Exploring a minibinder interface with a corrinoid adenosyltransferase

The target was a corrinoid adenosyltransferase from Acholeplasmataceae, a type of enzyme that attaches an adenosyl group to vitamin B12 and its relatives. The site lay across its helices, where exposed hydrophobic side chains sat among charged ones.

The target's sequence was: MEQNKKAKIYTKQGDNKETRTVNGKVLKSDLVIFVEGAVDELQTSIMLARSFLKEEKYRDYLEQITRLLFTLSYSIVSEKALIEDEDILELEKEIDLLDSKLPPLNDFILPGFSKAAAFVHNARATTRKTERLVVKYALEHKVDSNVLKYLNRLSDYFFVLGRYVDLGENNG

The starting design, a 68-residue minibinder, was: MEFETAEEAKEEIYRMAEEHVANGGDPLDIATIGWYIEMFIFEGFADEVDEFVEELEEFLAELDRERQ

The predicted pose of the binder on its target:
């Protein structure tokens, strides 16, 4: 049966079955909105960084990562294991490749001196924000372990990519 | 897209899925399913997302069987 539009909208914002004030818990729907909002922001930040990268390999991989984040969202909401070990292994291989091209880390690093590197470091920061929200979500709801592993490794990937891009040149 | 009810949002998503398949798409593409779920949430219906996911998965499985 189709619900009345005004009544349905009203009841969705009102007293649903699990309110955050009754049990001290945040509603699952509120946490889902926070997590999915962060994933959306992360996807946008990745594609913005991508728009400043010149090397096709990294442009293609950032697009691939962005698409996989829809799979990650599905995994979180459905509680299904949808992020594969191979996705994480691919990140690890790419991290190792990039790291092999970088000098040792001797001091703290400012997040990027070029536009491209600055936006890659922004994607790193957004990944870490998303990870924190998923960790909070996981305290009360089942989350497949590959979701958090992927996000953790993804932030490492953006760290080395940002350094690599910054060393390569100042790209506009 | 603006929808007044969850049912309106579900109907549009089902239409989009049918069109995707009509254009040769895979109804079981996992990233595409994730995109549908995100759309449903952002249209304001997160309270019904668990039910929607179950219904969506059943709908897409039927589309897959029909195209084979």
């Amino acid at each position: 049966m189709e619900q009345n539009k005004k009544a349905k909208i009203y009841t969705k914002q009102g007293d649903n079955k699990e309110t955050r004030t009754v049990n001290g818990k945040v509603l699952k729907s509120d946490l889902v909105i926070f997590v999915e909002g962060a994933v959306d922001e992360l996807q946008t930040s990745i594609m913005l960084a991508r728009s400043f990268l010149k090397e096709e390999k990294y442009r293609d991989y950032l697009e691939q990562i962005t698409r996989l984040l829809f799979t990650l969202s599905y995994s979180i909401v459905s509680e299904k294991a949808l992020i594969e070990d191979e996705d994480i292994l691919e990140l690890e291989k790419e991290i190792d490749l990039l790291d092999s091209k970088l000098p040792p880390l001797n001091d703290f690093i400012l997040p990027g001196f070029s536009k491209a590197a600055a936006f890659v470091h922004n994607a790193r920061a957004t990944t870490r924000k998303t990870e924190r929200l998923v960790v909070k979500y996981a305290l009360e709801h089942k989350v497949d372990s590959n979701v958090l592993k992927y996000l953790n490794r993804l932030s490492d990937y953006f760290f080395v990519l940002g350094r690599y891009v910054d060393l390569g040149e100042n790209n506009g | 897209m603006e929808f007044e009810t969850a049912e309106e949002a579900k109907e549009e998503i089902y239409r989009m899925a049918e069109e995707h398949v009509a254009n040769g798409g895979d109804p079981l593409d996992i990233a595409t399913i994730g995109w549908y779920i995100e759309m449903f949430i952002f249209e304001g219906f997160a309270d019904e997302v668990d039910e929607f996911v179950e219904e969506l998965e059943e709908f897409l499985a039927e589309l897959d069987r029909e195209r084979q």

Every structure and outcome here came from prediction, and none was measured in the laboratory.

The binder's second helix lay against the target's Phe70, Thr71, Tyr74 and Val77, and ran on toward the acidic pair Glu36 and Asp40. The following loop met the target's Ser29 and Ile33, and the third helix formed salt bridges with its Lys28 and Lys80. Each mutant was made from the best design so far, the incumbent, and compared with it.

The first mutant, I37V/F45L, ranked far lower than the start. In the second helix, valine still touched the target's Tyr74 and Val77, while loop position 45 had no lasting contact with either side chain. The backbone of binder Ala31 even gained a hydrogen bond to target Thr71, so the contacts did not explain the drop.

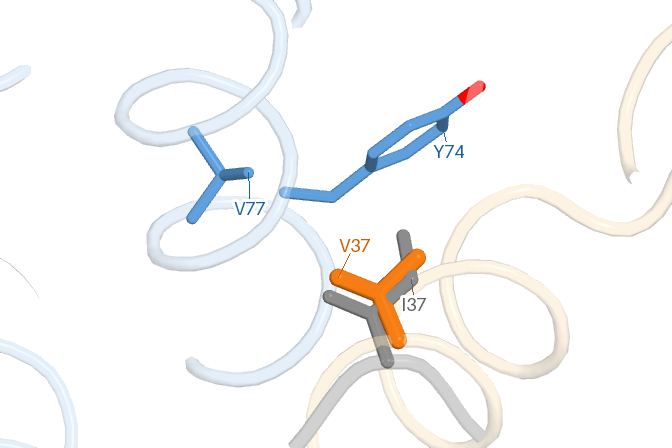
I37V is shown with the old side chain in gray, the new one in orange, and the target's Tyr74 and Val77 in blue. The close-ups each come from a single predicted structure, whose polar contacts are dashed; the text goes by what most predictions agree on, which may be fewer bonds.

I30P ranked higher and became the incumbent. Proline rested against the target's Thr71 and Tyr74 as isoleucine had, and the hydrogen bond from binder Ala31 to Thr71 appeared again. Proline restricts the backbone and often suits the beginning of a helix, so it may have steadied this end of the second helix.

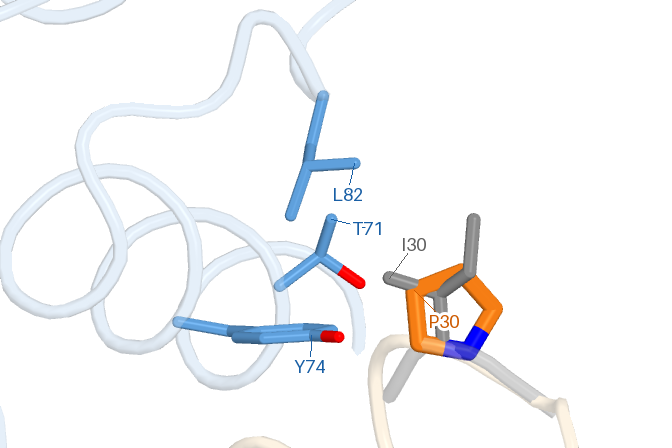
I30P is shown beside the target's Thr71, Tyr74 and Leu82.

E38N left the ranking about the same and was not kept. Glutamate in the second helix had sat near the like charges of the target's Glu36 and Asp40, whereas neutral asparagine only grazed Glu36 and Phe70. Apparently, removing the repulsion was not enough by itself.

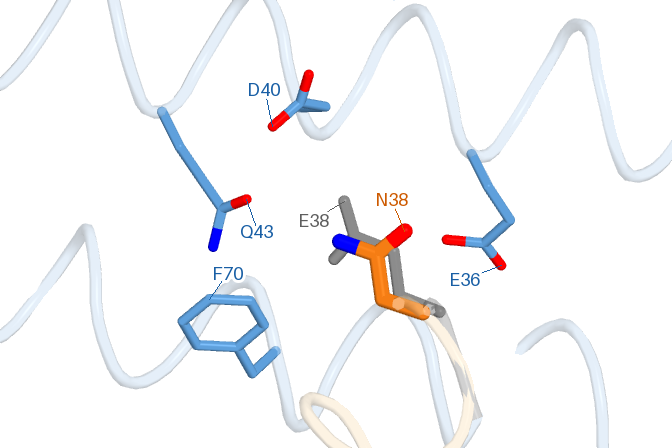
E38N is shown among the target's Glu36, Asp40, Gln43 and Phe70.

The calculation disfavored I37M/E57D. Methionine kept the contacts with the target's Tyr74 and Val77 and added Ser73. In the third helix, aspartate preserved a hydrogen bond to target Tyr74 and a salt bridge to Lys80, but no longer lay against the tyrosine. That lost packing may have mattered, though the two mutations were not separated.

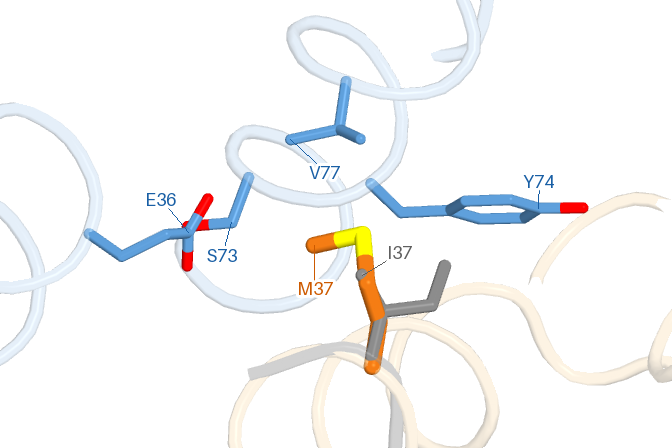
I37M is shown with the target's Ser73, Tyr74 and Val77.

E57R ranked far lower. Arginine lost all of glutamate's contacts with the target's Tyr74 and Lys80, the binder shifted, and its Pro30 came away from Tyr74. Placing a positive charge where an acid had paired with lysine probably removed an anchor.

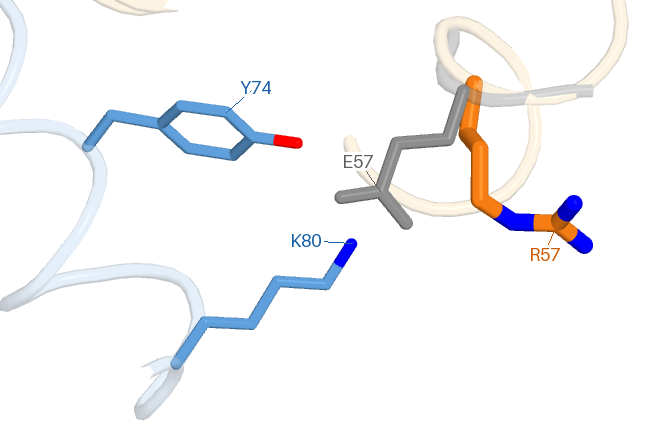
E57R is shown beside the target's Tyr74 and Lys80.

F42T/V49F ranked lower. The binder's Phe42 had covered the target's Glu36, Gly37 and Asp40, and the small threonine held none of them. At position 49 in the third helix, phenylalanine traded target Val77 for Lys28, Ser29 and Val32. Meanwhile binder Asp50 lost its salt bridge to Lys28, and binder Ala46 left Ser29. Either lost coverage or crowding could have been responsible.

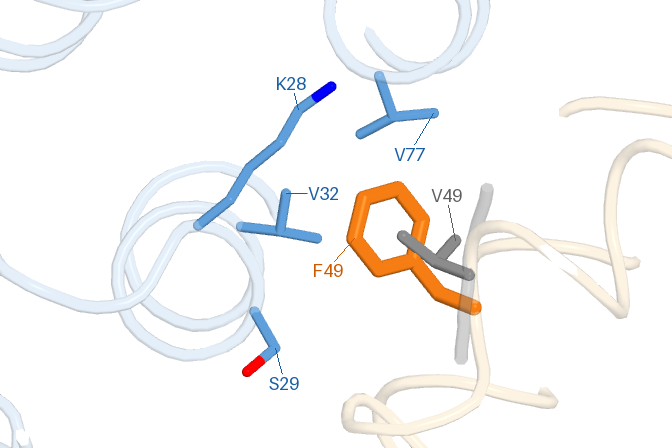
V49F is shown with the target's Lys28, Ser29, Val32 and Val77.

A31D/G34A was strongly disfavored, and the mutant could not be placed reliably on the target. In the incumbent's second helix, Ala31 had met the target's Arg67 and Thr71, while Gly34 skimmed its Phe70 and Tyr74. Added charge or bulk may not have fitted so close an approach.

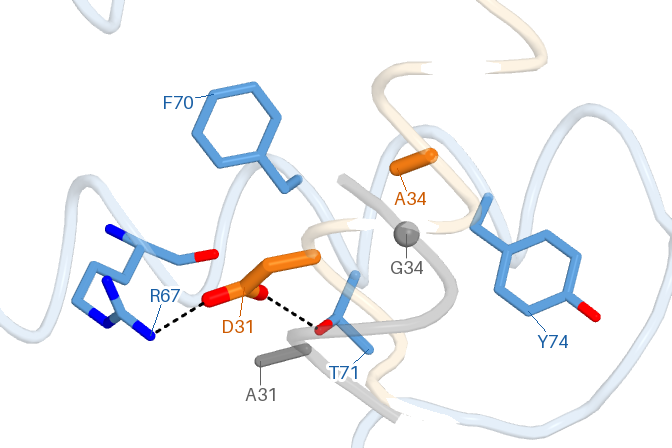
A31D/G34A is shown against the target's Arg67, Phe70, Thr71 and Tyr74.

V49G/E57D ranked below the incumbent. Glycine gave up valine's contact with target Val77, and aspartate again kept its polar partners while losing the packing against target Tyr74. Both mutants carrying E57D had now fallen, suggesting that glutamate's extra length was useful, although glycine could also have loosened the third helix.

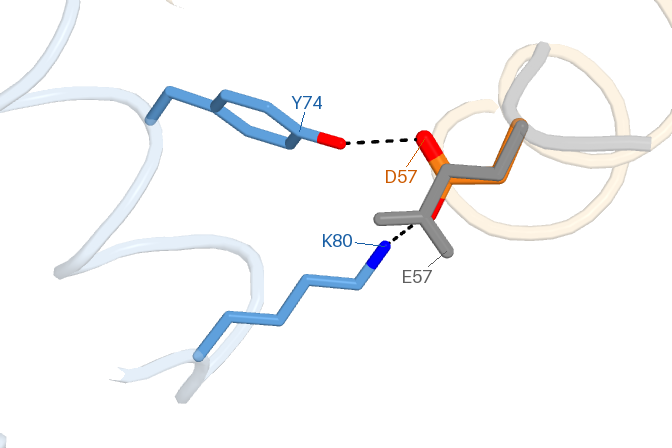
E57D is shown with the target's Tyr74 and Lys80.

A31M/I33L was disfavored by the calculation. Methionine retained alanine's contacts and reached target Phe70, which binder Glu38 now touched too. Leucine sat against target Tyr74 as isoleucine had. With no contact lost, the reason for the decline was unclear.

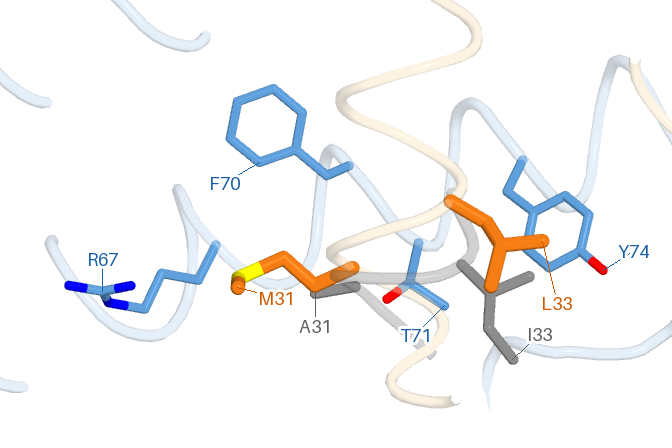
A31M/I33L is shown beside the target's Arg67, Phe70, Thr71 and Tyr74.

W35F/E38R ranked higher and was carried forward alongside I30P. The smaller ring at 35 still rested on target Phe70. Arginine at 38 replaced repulsion with salt bridges to the target's Glu36 and Asp40, lay against Asp40 and Phe70, and formed hydrogen bonds to Gln43 and Ser73. A long, positive side chain suited this acidic patch and seemed the likelier cause of the gain, but neither mutation was tested alone.

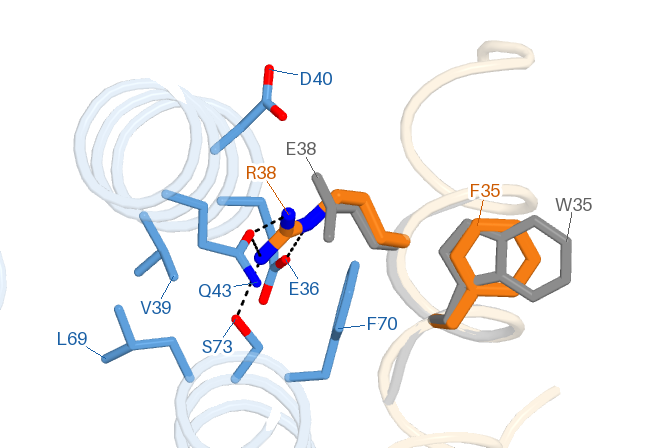
W35F/E38R is shown among the target's Glu36, Asp40, Gln43, Phe70 and Ser73.

F42Y ranked about level with the new incumbent, which stayed. Tyrosine added a hydrogen bond to target Asp40 but stopped covering Glu36 and Gly37. Binder Arg38 gained packing on Glu36 and lost its bond to target Ser73, while binder Ala31 left target Arg67. The gains and losses may have cancelled.

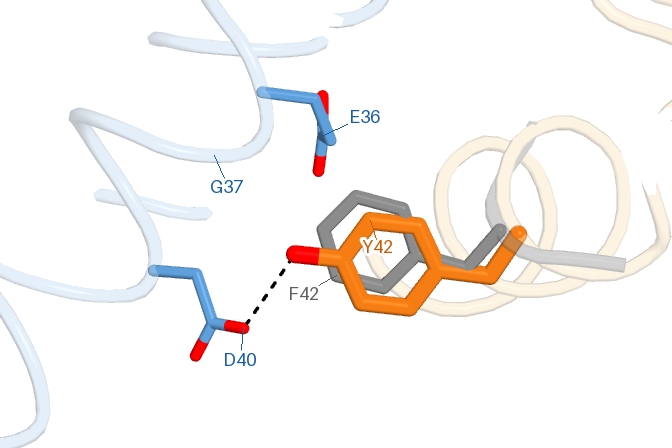
F42Y is shown with the target's Glu36, Gly37 and Asp40.

P30L/I33E ranked far lower, with no dependable arrangement of the complex. Both original residues had leaned on target Tyr74, and proline also on Thr71. Burying a charge against that ring was plausibly costly, though losing proline may have contributed.

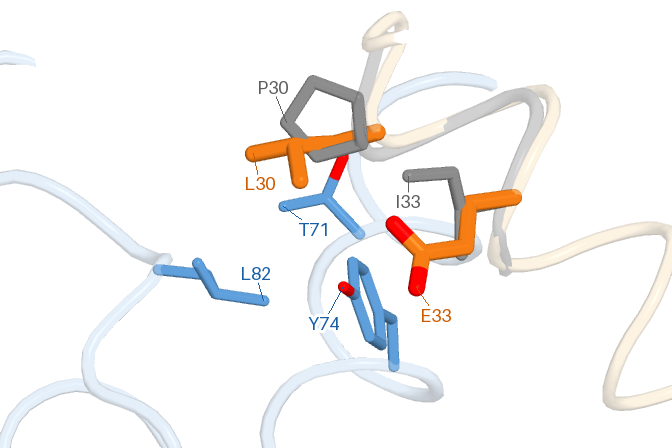
P30L/I33E is laid onto the incumbent's pose beside the target's Thr71, Tyr74 and Leu82.

A31I made little difference to the ranking and was set aside. Isoleucine kept the contact with target Arg67 and the backbone bond to Thr71, and also reached Phe70. The position seemed to have room for a larger hydrophobic residue without rewarding it.

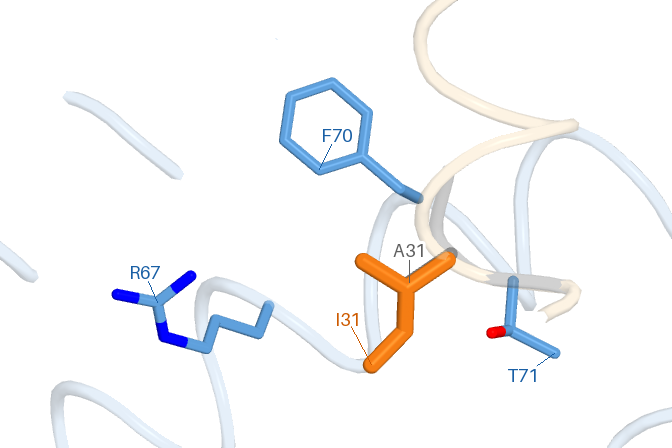
A31I is shown with the target's Arg67, Phe70 and Thr71.

I37F was neither favored nor disfavored, so isoleucine stayed. The ring covered the same target residues, Tyr74 and Val77, and binder Val53 picked up contact with target Ser78. Extra bulk here appeared to be tolerated but unnecessary.

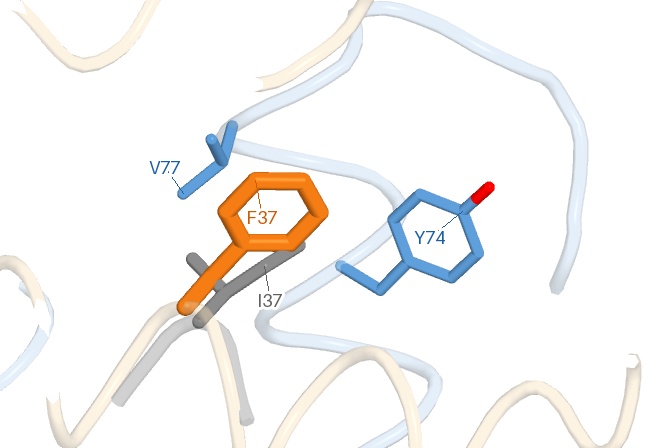
I37F is shown against the target's Tyr74 and Val77.

P30R/F42E ranked about the same and was not adopted. Arginine kept proline's contacts, touched target Leu82, hydrogen-bonded to its backbone, and formed a salt bridge with target Glu84. Glutamate at 42 exchanged aromatic packing for a like charge near target Asp40, and binder Arg38 and Ile41 lost touch with the target's Ser73 and Ile33, respectively. A gain at one end of the helix may have masked a loss at the other.

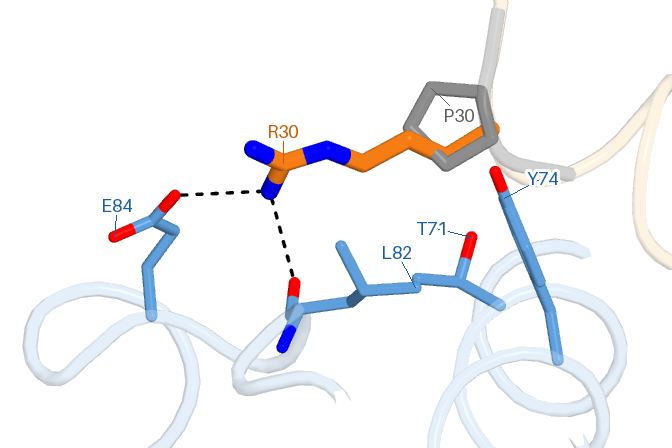
P30R is shown with the target's Thr71, Tyr74, Leu82 and Glu84.

With I41S, the design ranked lower. Isoleucine in the second helix had nestled against the target's Val32, Ile33 and Glu36, whereas serine only brushed Val32 and Glu36. Binder Ile37 also slipped off target Val77. A small polar residue probably left this largely hydrophobic spot underfilled.

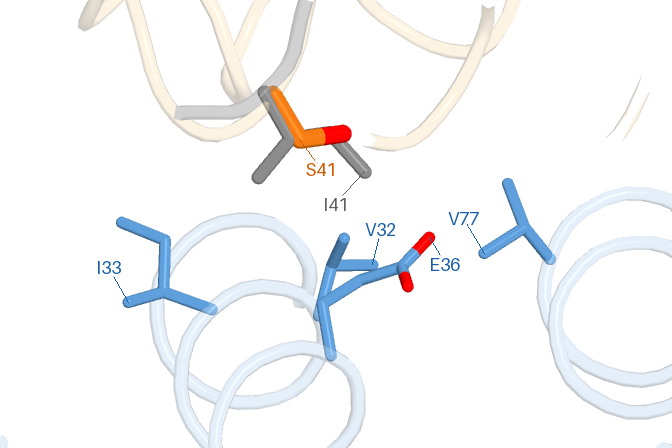
I41S is shown among the target's Val32, Ile33, Glu36 and Val77.

The calculation strongly disfavored G34Q and found no trustworthy placement for it. Glycine had only lightly met the target's Phe70 and Tyr74, but its lack of a side chain probably let the helix lie close to those rings. That reading also fitted the earlier fall of A31D/G34A.

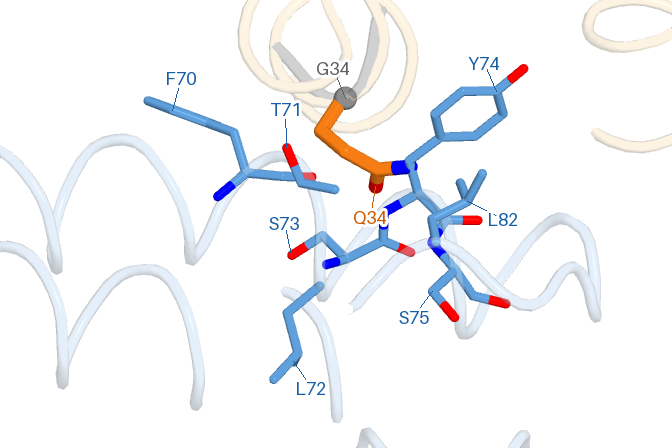
G34Q is laid onto the incumbent's pose near the target's Phe70, Thr71, Ser73 and Tyr74.

A31M/V53Y ranked lower. Methionine again added contact with target Phe70. In the third helix, valine had sat at the fringe of the target's Tyr74, Val77 and Ser78, and tyrosine pressed against the latter two. The added contacts did not account for the decline, and A31M, though present in two disfavored mutants, was never tried alone.

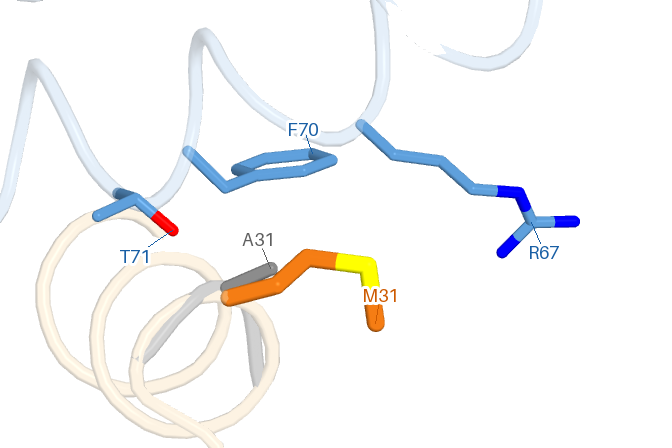
A31M is shown beside the target's Arg67, Phe70 and Thr71.

The best design overall carried I30P/W35F/E38R. It ranked far higher than the start and had a confidently predicted interface.

Its sequence was: MEFETAEEAKEEIYRMAEEHVANGGDPLDPATIGFYIRMFIFEGFADEVDEFVEELEEFLAELDRERQ

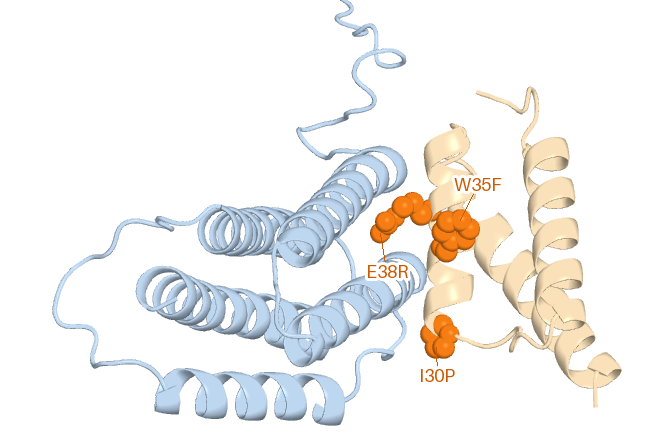
The whole final complex is shown with the target in pale blue, the binder in pale orange, and the side chains of I30P/W35F/E38R as orange spheres.

Taken together, the predictions favored a second helix lying close against the target's Phe70, Tyr74 and Val77. On the binder, that meant proline at 30, glycine at 34, hydrophobic residues at 33 and 37, and an aromatic ring at 35, with alanine sufficient at 31. They favored arginine at 38, introduced with phenylalanine at 35, facing the target's Glu36 and Asp40. Farther along, the preferred binder had a substantial hydrophobic residue at 41, valine at 49, and glutamate at 57 to reach the target's Tyr74 and Lys80. Phenylalanine and tyrosine served about equally at 42.

The clearest things to avoid on the binder were bulk at 34, a small polar residue at 41 and a positive charge at 57. Paired mutations also cautioned against acids at 31 or 33 and a shorter acid at 57. Larger side chains that merely added contacts brought no predicted gain in binding.